# Shaping a minibinder against a proline-centred patch of Nep1

A proline at the start of a helix marks this site on Nep1, a ribosomal RNA small subunit methyltransferase from Thermoproteaceae. Its ring offers a compact, nonpolar surface, in a patch that also holds a histidine, a second proline, and several alanines, leucines and arginines.

Target sequence: MILVLAESALELVPKEIWNHPAVLADARRRGKRPGEILLDRARHHPAMRLLADAKRRGRPDIVHQVLLAFQYSLLAKRGLGKAYIHTRDDYVIAVSPEARVPKNYNNFVALIEQLFALGKVPPKGEPLMELYRKDLATLLQELGGVWAVFHESGARKPLSQMGSELLKSVVVVGGFPHGDFQNKWVVEKAAVVYSLGEESLDAAQVICKAVTAAEVAAGLL

Starting minibinder, 86 residues: MFIFLWDYKTKELKEEEKDNLDEVLEQLIEYYKEYRNDEDISVFIMSDSDDLVPINFKDGEPVFEGIKTEEAKEIYERAKEVLKKQ

Predicted structure:
Amino acid sequence: MILVLAESALELVPKEIWNHPAVLADARRRGKRPGEILLDRARHHPAMRLLADAKRRGRPDIVHQVLLAFQYSLLAKRGLGKAYIHTRDDYVIAVSPEARVPKNYNNFVALIEQLFALGKVPPKGEPLMELYRKDLATLLQELGGVWAVFHESGARKPLSQMGSELLKSVVVVGGFPHGDFQNKWVVEKAAVVYSLGEESLDAAQVICKAVTAAEVAAGLL
Amino acid sequence: MFIFLWDYKTKELKEEEKDNLDEVLEQLIEYYKEYRNDEDISVFIMSDSDDLVPINFKDGEPVFEGIKTEEAKEIYERAKEVLKKQ
Repeated sequence: MILVLAESALELVPKEIWNHPAVLADARRRGKRPGEILLDRARHHPAMRLLADAKRRGRPDIVHQVLLAFQYSLLAKRGLGKAYIHTRDDYVIAVSPEARVPKNYNNFVALIEQLFALGKVPPKGEPLMELYRKDLATLLQELGGVWAVFHESGARKPLSQMGSELLKSVVVVGGFPHGDFQNKWVVEKAAVVYSLGEESLDAAQVICKAVTAAEVAAGLL
Repeated sequence: MFIFLWDYKTKELKEEEKDNLDEVLEQLIEYYKEYRNDEDISVFIMSDSDDLVPINFKDGEPVFEGIKTEEAKEIYERAKEVLKKQ
């Protein structure tokens, strides 16, 4: 199973708000410059009213929870899972199956900030995470040009009927807190569109269910 | 300690360093008296440990939000007390 967390709310603090007190305070506390810290709604909310599309931005906690759910799964531990994070600004983070994502949120944020600064972590030797500029279409094409997507418009199927397909698929899940994919073609051109029901689920819940289905199909559960 | 005056309309920042909380609160009272009717103005008090206490204004009254630490809570309670007397 290859996971693509698409249009993720993950970015460094944008230039428009570098001089706002909420950003200055966070940057000073951490011994960094405003442009070196990760945008986080919980920390920078007062400044974010100045940003376009603010409700879709500054949610690295979504990415953290998804990576905790995916990287620590039986699927990933058996070498049957690979994760990619695509950001709303067209960056891609390739996550090694062997990467141990920090369970502490602040340690995770510090790791991602190092990744944005250096392009890879660790900075020397075999990287566990790599950052590069790439749009979603190019990423999906390089992964074979065929994907499934979880979306509310999809046909609802029993989870037991998805596992074999998910295990062998590129699976796209939205990494944003609100709204729909800005890349409309993600749903329109998907090979399969799955729904888990009418109720909106957090990305981490969608990932937990998708991974469990794949684990059962792989005979790991 | 620091006190900031931030204008969301102009994106202008006025920063003042103060020796102690009493001096910060004196400046807060001056900003309150001048800006209490301007919803585009926010005041921020930053502690010596860089915790931030935002103070906004709505309908001529102070609004206190975002208290996250015990140090910030102390600053919040002191700020609330002095502005009530105005």

All the structures and binding outcomes here come from computation, and none has been measured.

The binder meets the target with its strands and loops. Initially its Phe4, Trp6, Leu13, Phe44 and Leu52 surround that proline, Pro21, while its Tyr8 reaches the target's His20, Pro46, Arg49 and Leu50. Each trial mutates the best design so far, called the baseline, and is judged against it.

## Trial 1: W6T

The binder bearing W6T is predicted to engage the target more tightly than the starting design does. On strand 1, Trp6 rests against the target's Asn19, His20, Pro21 and Leu50, whereas threonine only grazes His20 and Pro21.

The neighbours adjust: binder Phe4 gains target Leu24 and binder Met46 gains Pro21, while binder Tyr8 and Leu13 lose their packing on His20 and Pro21, respectively. This repacking may account for the gain, though the contacts do not settle it. W6T is carried forward.

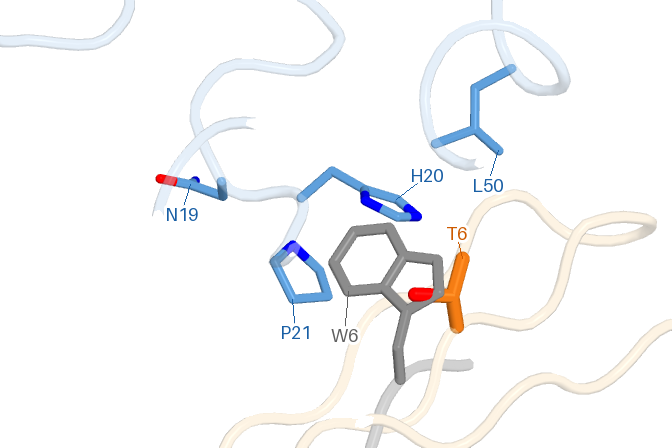
W6T, with the old side chain in gray, the new one in orange, and target Asn19, His20, Pro21 and Leu50 in blue. Only one of the repeated predictions is pictured each time, with dashes for its possible hydrogen bonds; the text goes by what most predictions agree on, which may be fewer bonds.

## Trial 2: T6Q and Y8F

For T6Q with Y8F, the prediction is a large regression from the baseline. The binder's loop residue Tyr8 hydrogen-bonds to target His20 and the backbone of Pro46, and phenylalanine lacks the hydroxyl to do so. That is a plausible cause, but the variant cannot be placed reliably, and the longer glutamine on strand 1 may share the blame.

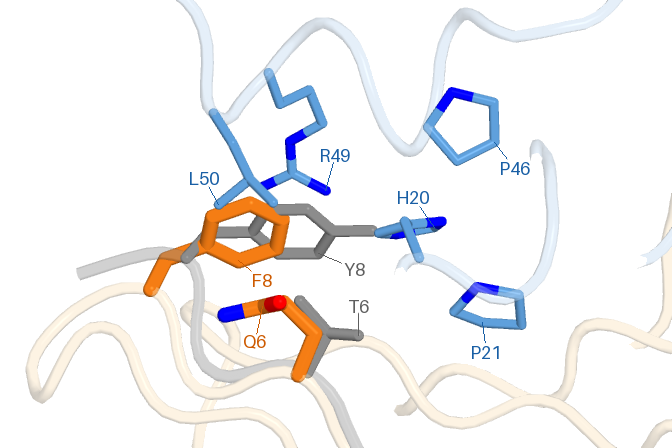
T6Q and Y8F overlaid on the baseline pose, with target His20, Pro21, Pro46, Arg49 and Leu50.

## Trial 3: L52Y

With L52Y, the modelled binder appears to bind far less tightly. Its Leu52, on strand 4, lies against target Pro21 and Ala22. No dependable arrangement emerges for the variant, so it is only an inference that a long, rigid ring fits this helix surface less well than leucine.

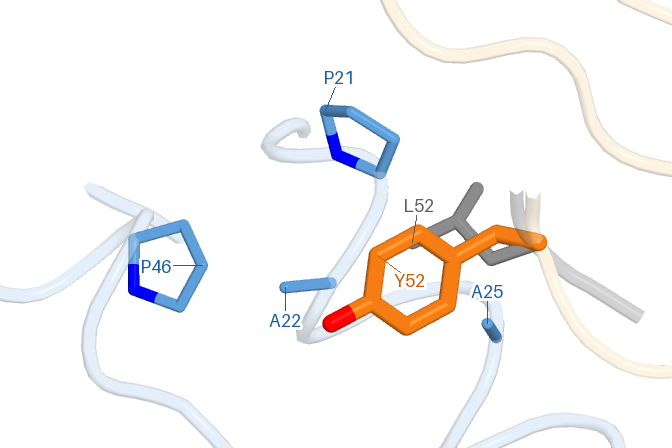
L52Y overlaid on the baseline pose, near target Pro21, Ala22, Ala25 and Pro46.

## Trial 4: L52W

The binder bearing L52W is expected to engage the target much less tightly than the baseline does. Again the leucine facing target Pro21 and Ala22 gives way to an aromatic, and again the docking is uncertain. Tryptophan offers plenty of nonpolar surface, so size or shape is the likelier problem.

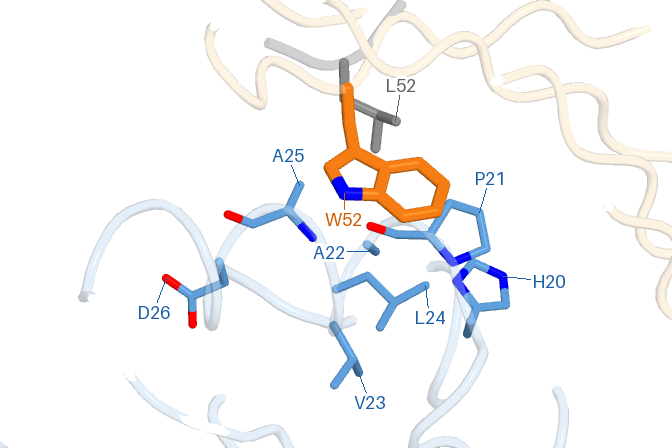
L52W overlaid on the baseline pose, along target residues His20 to Asp26.

## Trial 5: Y8K

Y8K registers as a steep computed regression. Besides making its hydrogen bonds, the binder's tyrosine leans on target Pro46, Arg49 and Leu50. Lysine removes the ring and would bring a positive charge near Arg49. Either could hurt, but there is no trustworthy complex to inspect.

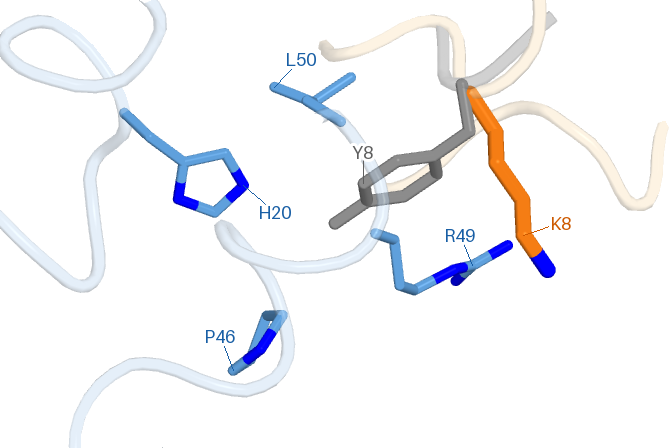
Y8K overlaid on the baseline pose, with target His20, Pro46, Arg49 and Leu50.

## Trial 6: D50F

With D50F, the binder is predicted to bind more tightly. In the baseline, Asp50 on strand 4 lies against target Arg28 and forms a salt bridge with it. Phenylalanine gives up the charge pair but contacts both Arg28 and Arg29, keeping the backbone hydrogen bond to the latter.

Arginine's methylene chain and flat guanidinium group both make good partners for a ring, and here that packing probably outweighs the salt bridge. D50F joins the baseline.

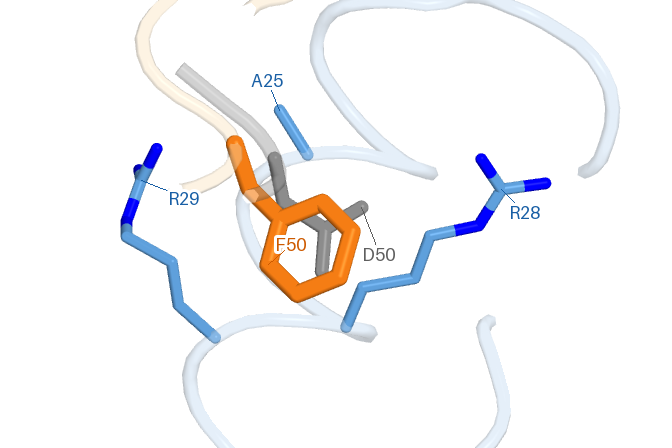
D50F beside target Ala25, Arg28 and Arg29.

## Trial 7: E39W

The binder bearing E39W engages the target far less tightly in the prediction. Its Glu39 sits in a loop and only brushes target Arg49, and the variant has no well-defined placement. Longer-range attraction to the arginine may be lost, but so faint a contact does not explain the drop.

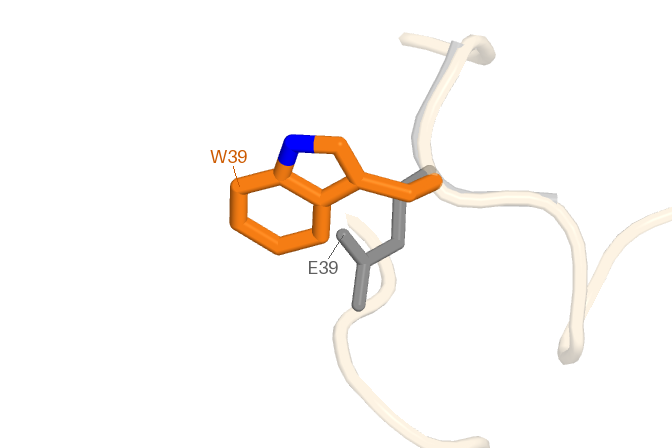
E39W overlaid on the baseline pose, with no target residue close enough to draw.

## Trial 8: K11S and N56I

Together, K11S and N56I give a large predicted regression. The binder's Lys11, on strand 2, rests on target Leu50, which serine may be too short to reach. Its Asn56, on strand 4, has no persistent target contact. The variant's docking is unresolved, and the two mutations' effects cannot be separated.

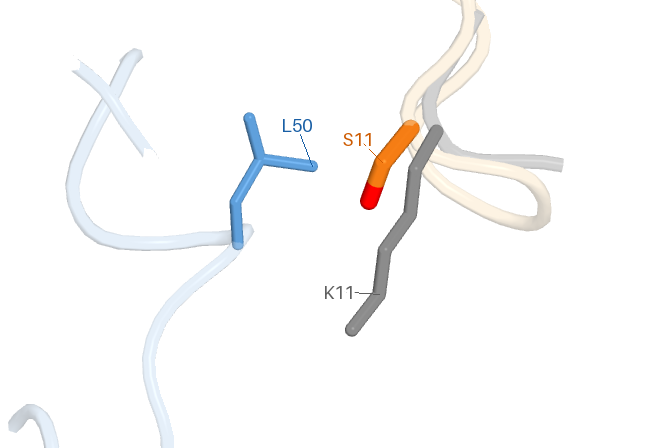
K11S overlaid on the baseline pose, next to target Leu50.

## Trial 9: D51W

With D51W, computed binding is much weaker. The binder's Asp51, on strand 4, just skims target Arg29. Tryptophan removes a negative charge near that arginine and adds bulk, but with no reliable structure of the complex the cause stays open.

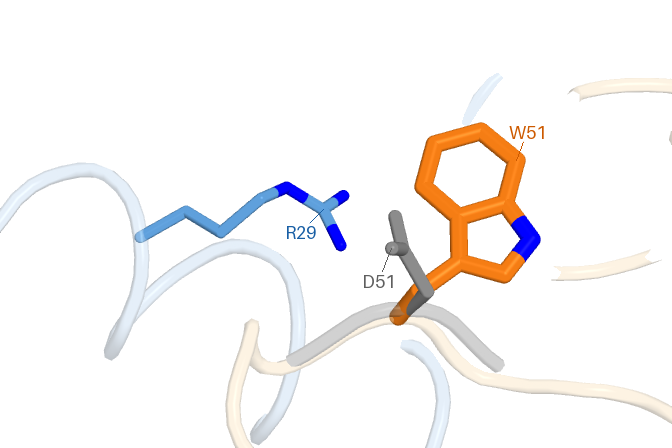
D51W overlaid on the baseline pose, next to target Arg29.

## Trial 10: P54E

The binder bearing P54E is predicted to hold the target more tightly than the baseline does. Its Pro54, on strand 4, makes no lasting contact, whereas glutamate reaches target Pro46 and lies against it. Replacing proline also restores a backbone NH, which may suit the strand. P54E is kept, alongside W6T and D50F.

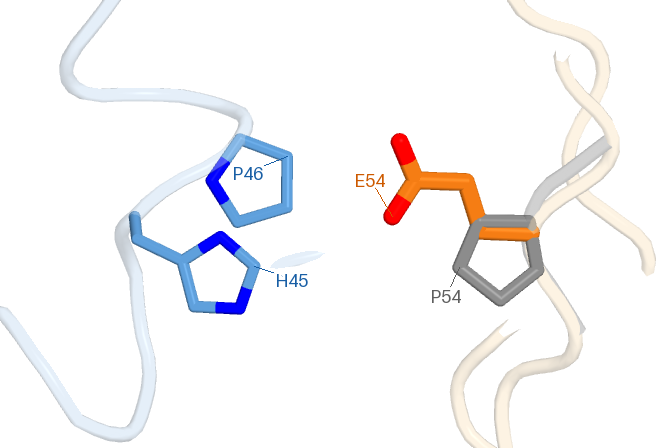
P54E with target His45 and Pro46.

## Trial 11: Y8I

For Y8I, the modelled result is a large step back. Of the tyrosine's target partners, isoleucine keeps only Leu50, and the hydrogen bonds to His20 and the Pro46 backbone disappear. The binder shifts, and its Lys11 comes away from Leu50. This suggests that Tyr8 helps position the whole binder, which hydrophobicity alone cannot do.

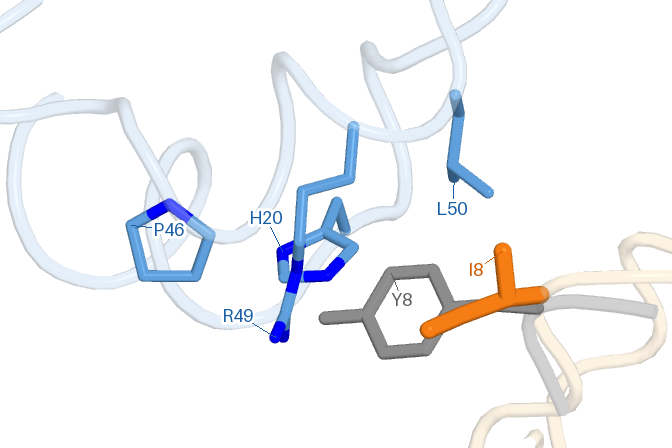
Y8I among target His20, Pro46, Arg49 and Leu50.

## Trial 12: L13Q

With L13Q, the binder is expected to bind far less tightly. Its Leu13, on strand 2, makes only glancing contact with target Asn19, His20 and Pro21, and the variant finds no convincing position. A polar amide may disturb the nonpolar rim around Pro21, though the direct contacts explain little.

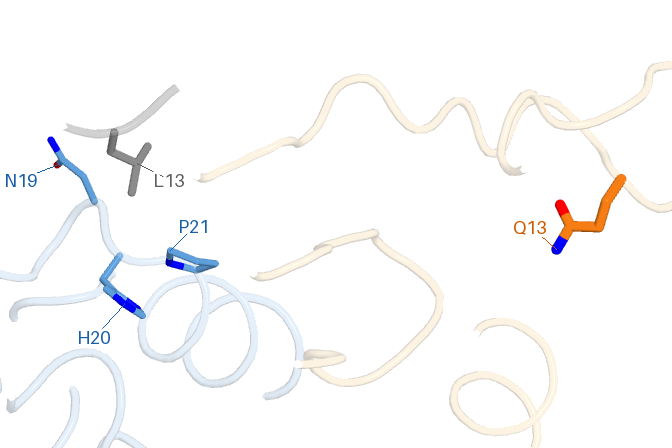
L13Q overlaid on the baseline pose, with target Asn19, His20 and Pro21.

## Trial 13: L52W

The binder bearing L52W, now in the presence of D50F and P54E, is predicted to engage far less tightly than the baseline does. Leucine here spans target Pro21, Ala22 and Ala25, while tryptophan retains only Ala22, and binder Met46 loses target Pro21 and Leu24.

The binder's Phe50 gains Ala25 and its Asp51 forms a salt bridge with target Arg29, but these evidently do not compensate. The larger ring seems to spoil the close fit around Pro21.

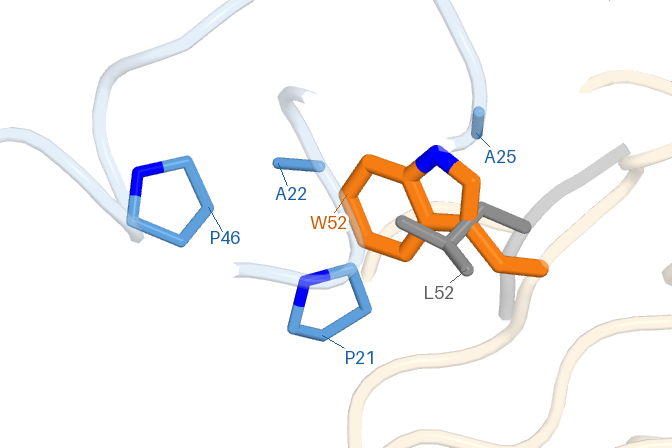
L52W with target Pro21, Ala22, Ala25 and Pro46.

## Trial 14: F4A

F4A comes out as a major computed regression. From strand 1, the binder's Phe4 covers target Pro21 and Leu24, whereas alanine scarcely reaches Pro21. A methyl group probably leaves too much of that nonpolar surface uncovered.

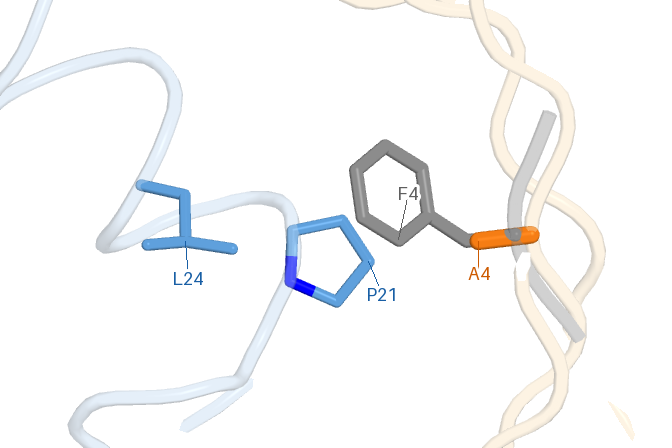
F4A beside target Pro21 and Leu24.

## Trial 15: E54L

With E54L, the modelled binder appears to bind less tightly. The glutamate's packing against target Pro46 dwindles to a marginal touch with leucine. Both residues have a backbone NH, so the difference presumably lies in glutamate's reach or charge. Glu54 stays in the binder.

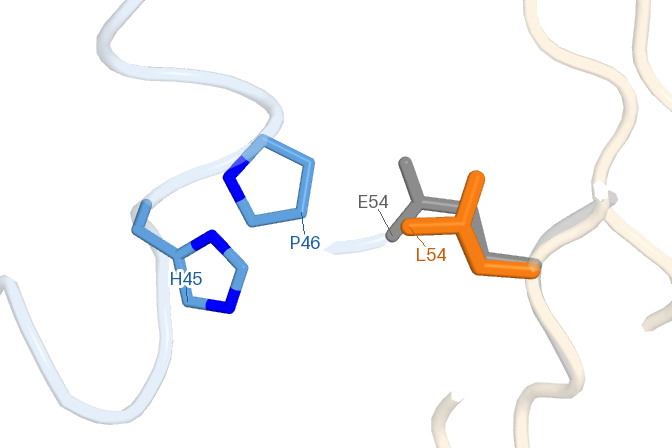
E54L with target His45 and Pro46.

## Trial 16: M46Q

The binder bearing M46Q is predicted to engage much less tightly than the baseline does. Its Met46, on strand 3, lies across target Pro21, Leu24 and Ala25. The variant docks differently, with glutamine merely grazing target His45. The side chains are similar in length, which points to the polar amide as a poor match for this nonpolar helix face.

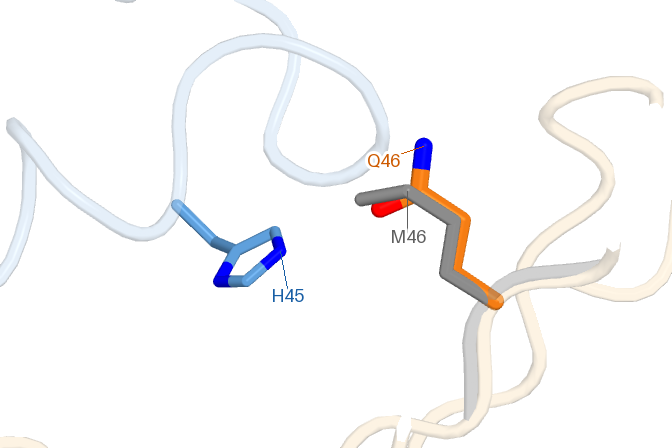
M46Q near target His45, with the old binder overlaid on the new pose.

## Trial 17: F2E and T6F

For F2E with T6F, the prediction is an improvement on the baseline. Both sit on strand 1. The binder's Phe2 hardly meets target Arg28, but glutamate forms a salt bridge with it. Binder Phe6 settles against target His20, Pro21 and Leu50, where threonine only brushes the first two.

Nearby, binder Tyr8 and Leu13 regain their packing on His20 and Pro21, respectively, and binder Lys11 adds a backbone hydrogen bond to target Asn19. In exchange, binder Phe4 loses target Leu24 and binder Met46 loses Pro21. Phenylalanine may fill the space more comfortably than the original tryptophan, but neither mutation is tested alone, so the credit belongs to the pair. Both are carried forward.

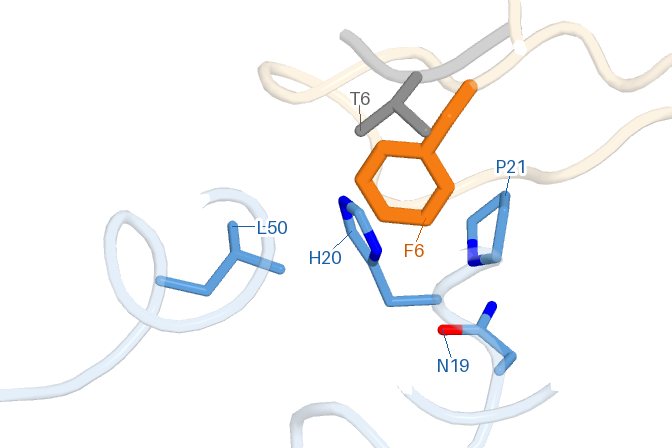
T6F with target Asn19, His20, Pro21 and Leu50.

## Trial 18: D51T and K68Q

With D51T and K68Q, the binder is predicted to bind about as tightly as the baseline. Its Asp51 on strand 4 and Lys68 in a loop lightly touch target Arg29 and Ala42, respectively, and neither replacement holds a steady contact. Binder Phe50 also loses its backbone hydrogen bond to Arg29.

Threonine's being tolerated at position 51, at least in this pair, suggests that D51W suffers more from bulk than from lost charge. The baseline is unchanged.

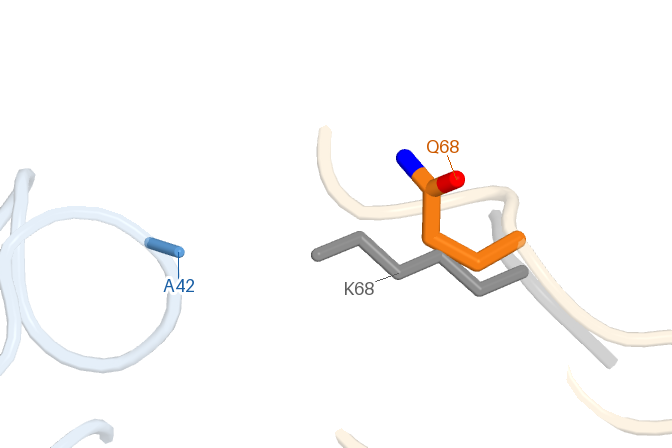
K68Q near target Ala42.

## The final design and what the target wants

The best design is that of trial 17, which differs from the start by F2E, W6F, D50F and P54E and is predicted to bind far better.

Final sequence: MEIFLFDYKTKELKEEEKDNLDEVLEQLIEYYKEYRNDEDISVFIMSDSFDLVEINFKDGEPVFEGIKTEEAKEIYERAKEVLKKQ

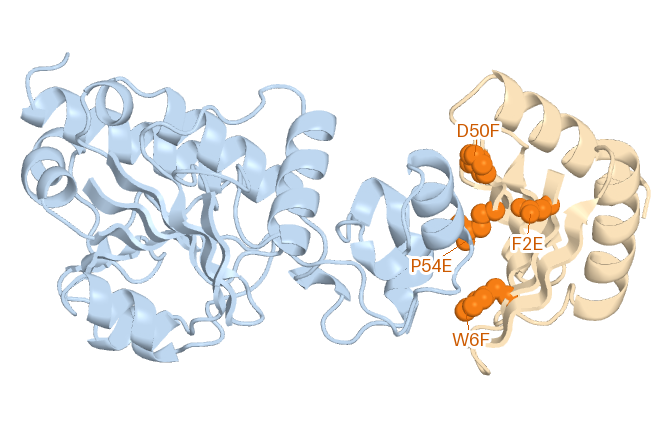
The final complex, with the target in pale blue, the binder in pale orange, and side chains that differ from the start as orange spheres.

The predictions favor a closely fitted nonpolar cup around target Pro21, formed by the binder's Phe4, Phe6, Leu13, Phe44 and Leu52, with its Met46 continuing along the helix. Binder position 4 prefers a ring to a methyl group, and position 52 prefers leucine to larger aromatics. Position 6 follows no simple size rule: threonine improves on tryptophan, and phenylalanine does better still when paired with Glu2. At position 8 they favor tyrosine, which combines packing with hydrogen bonds to target His20 and the Pro46 backbone.

Around this centre, the target's arginines accept both charges and rings. The binder's Glu2 and Glu15 form salt bridges with Arg28, and its Phe50 lies against Arg28 and Arg29. Facing target Pro46, glutamate is the preferred residue among those tried at binder position 54.

The predictions argue against replacing binder Tyr8, shrinking Phe4, putting glutamine in place of Leu13 or Met46, or adding tryptophan at positions 39, 51 or 52. They also counsel care with residues that hardly touch the target, since changing these can still cost a great deal of predicted affinity.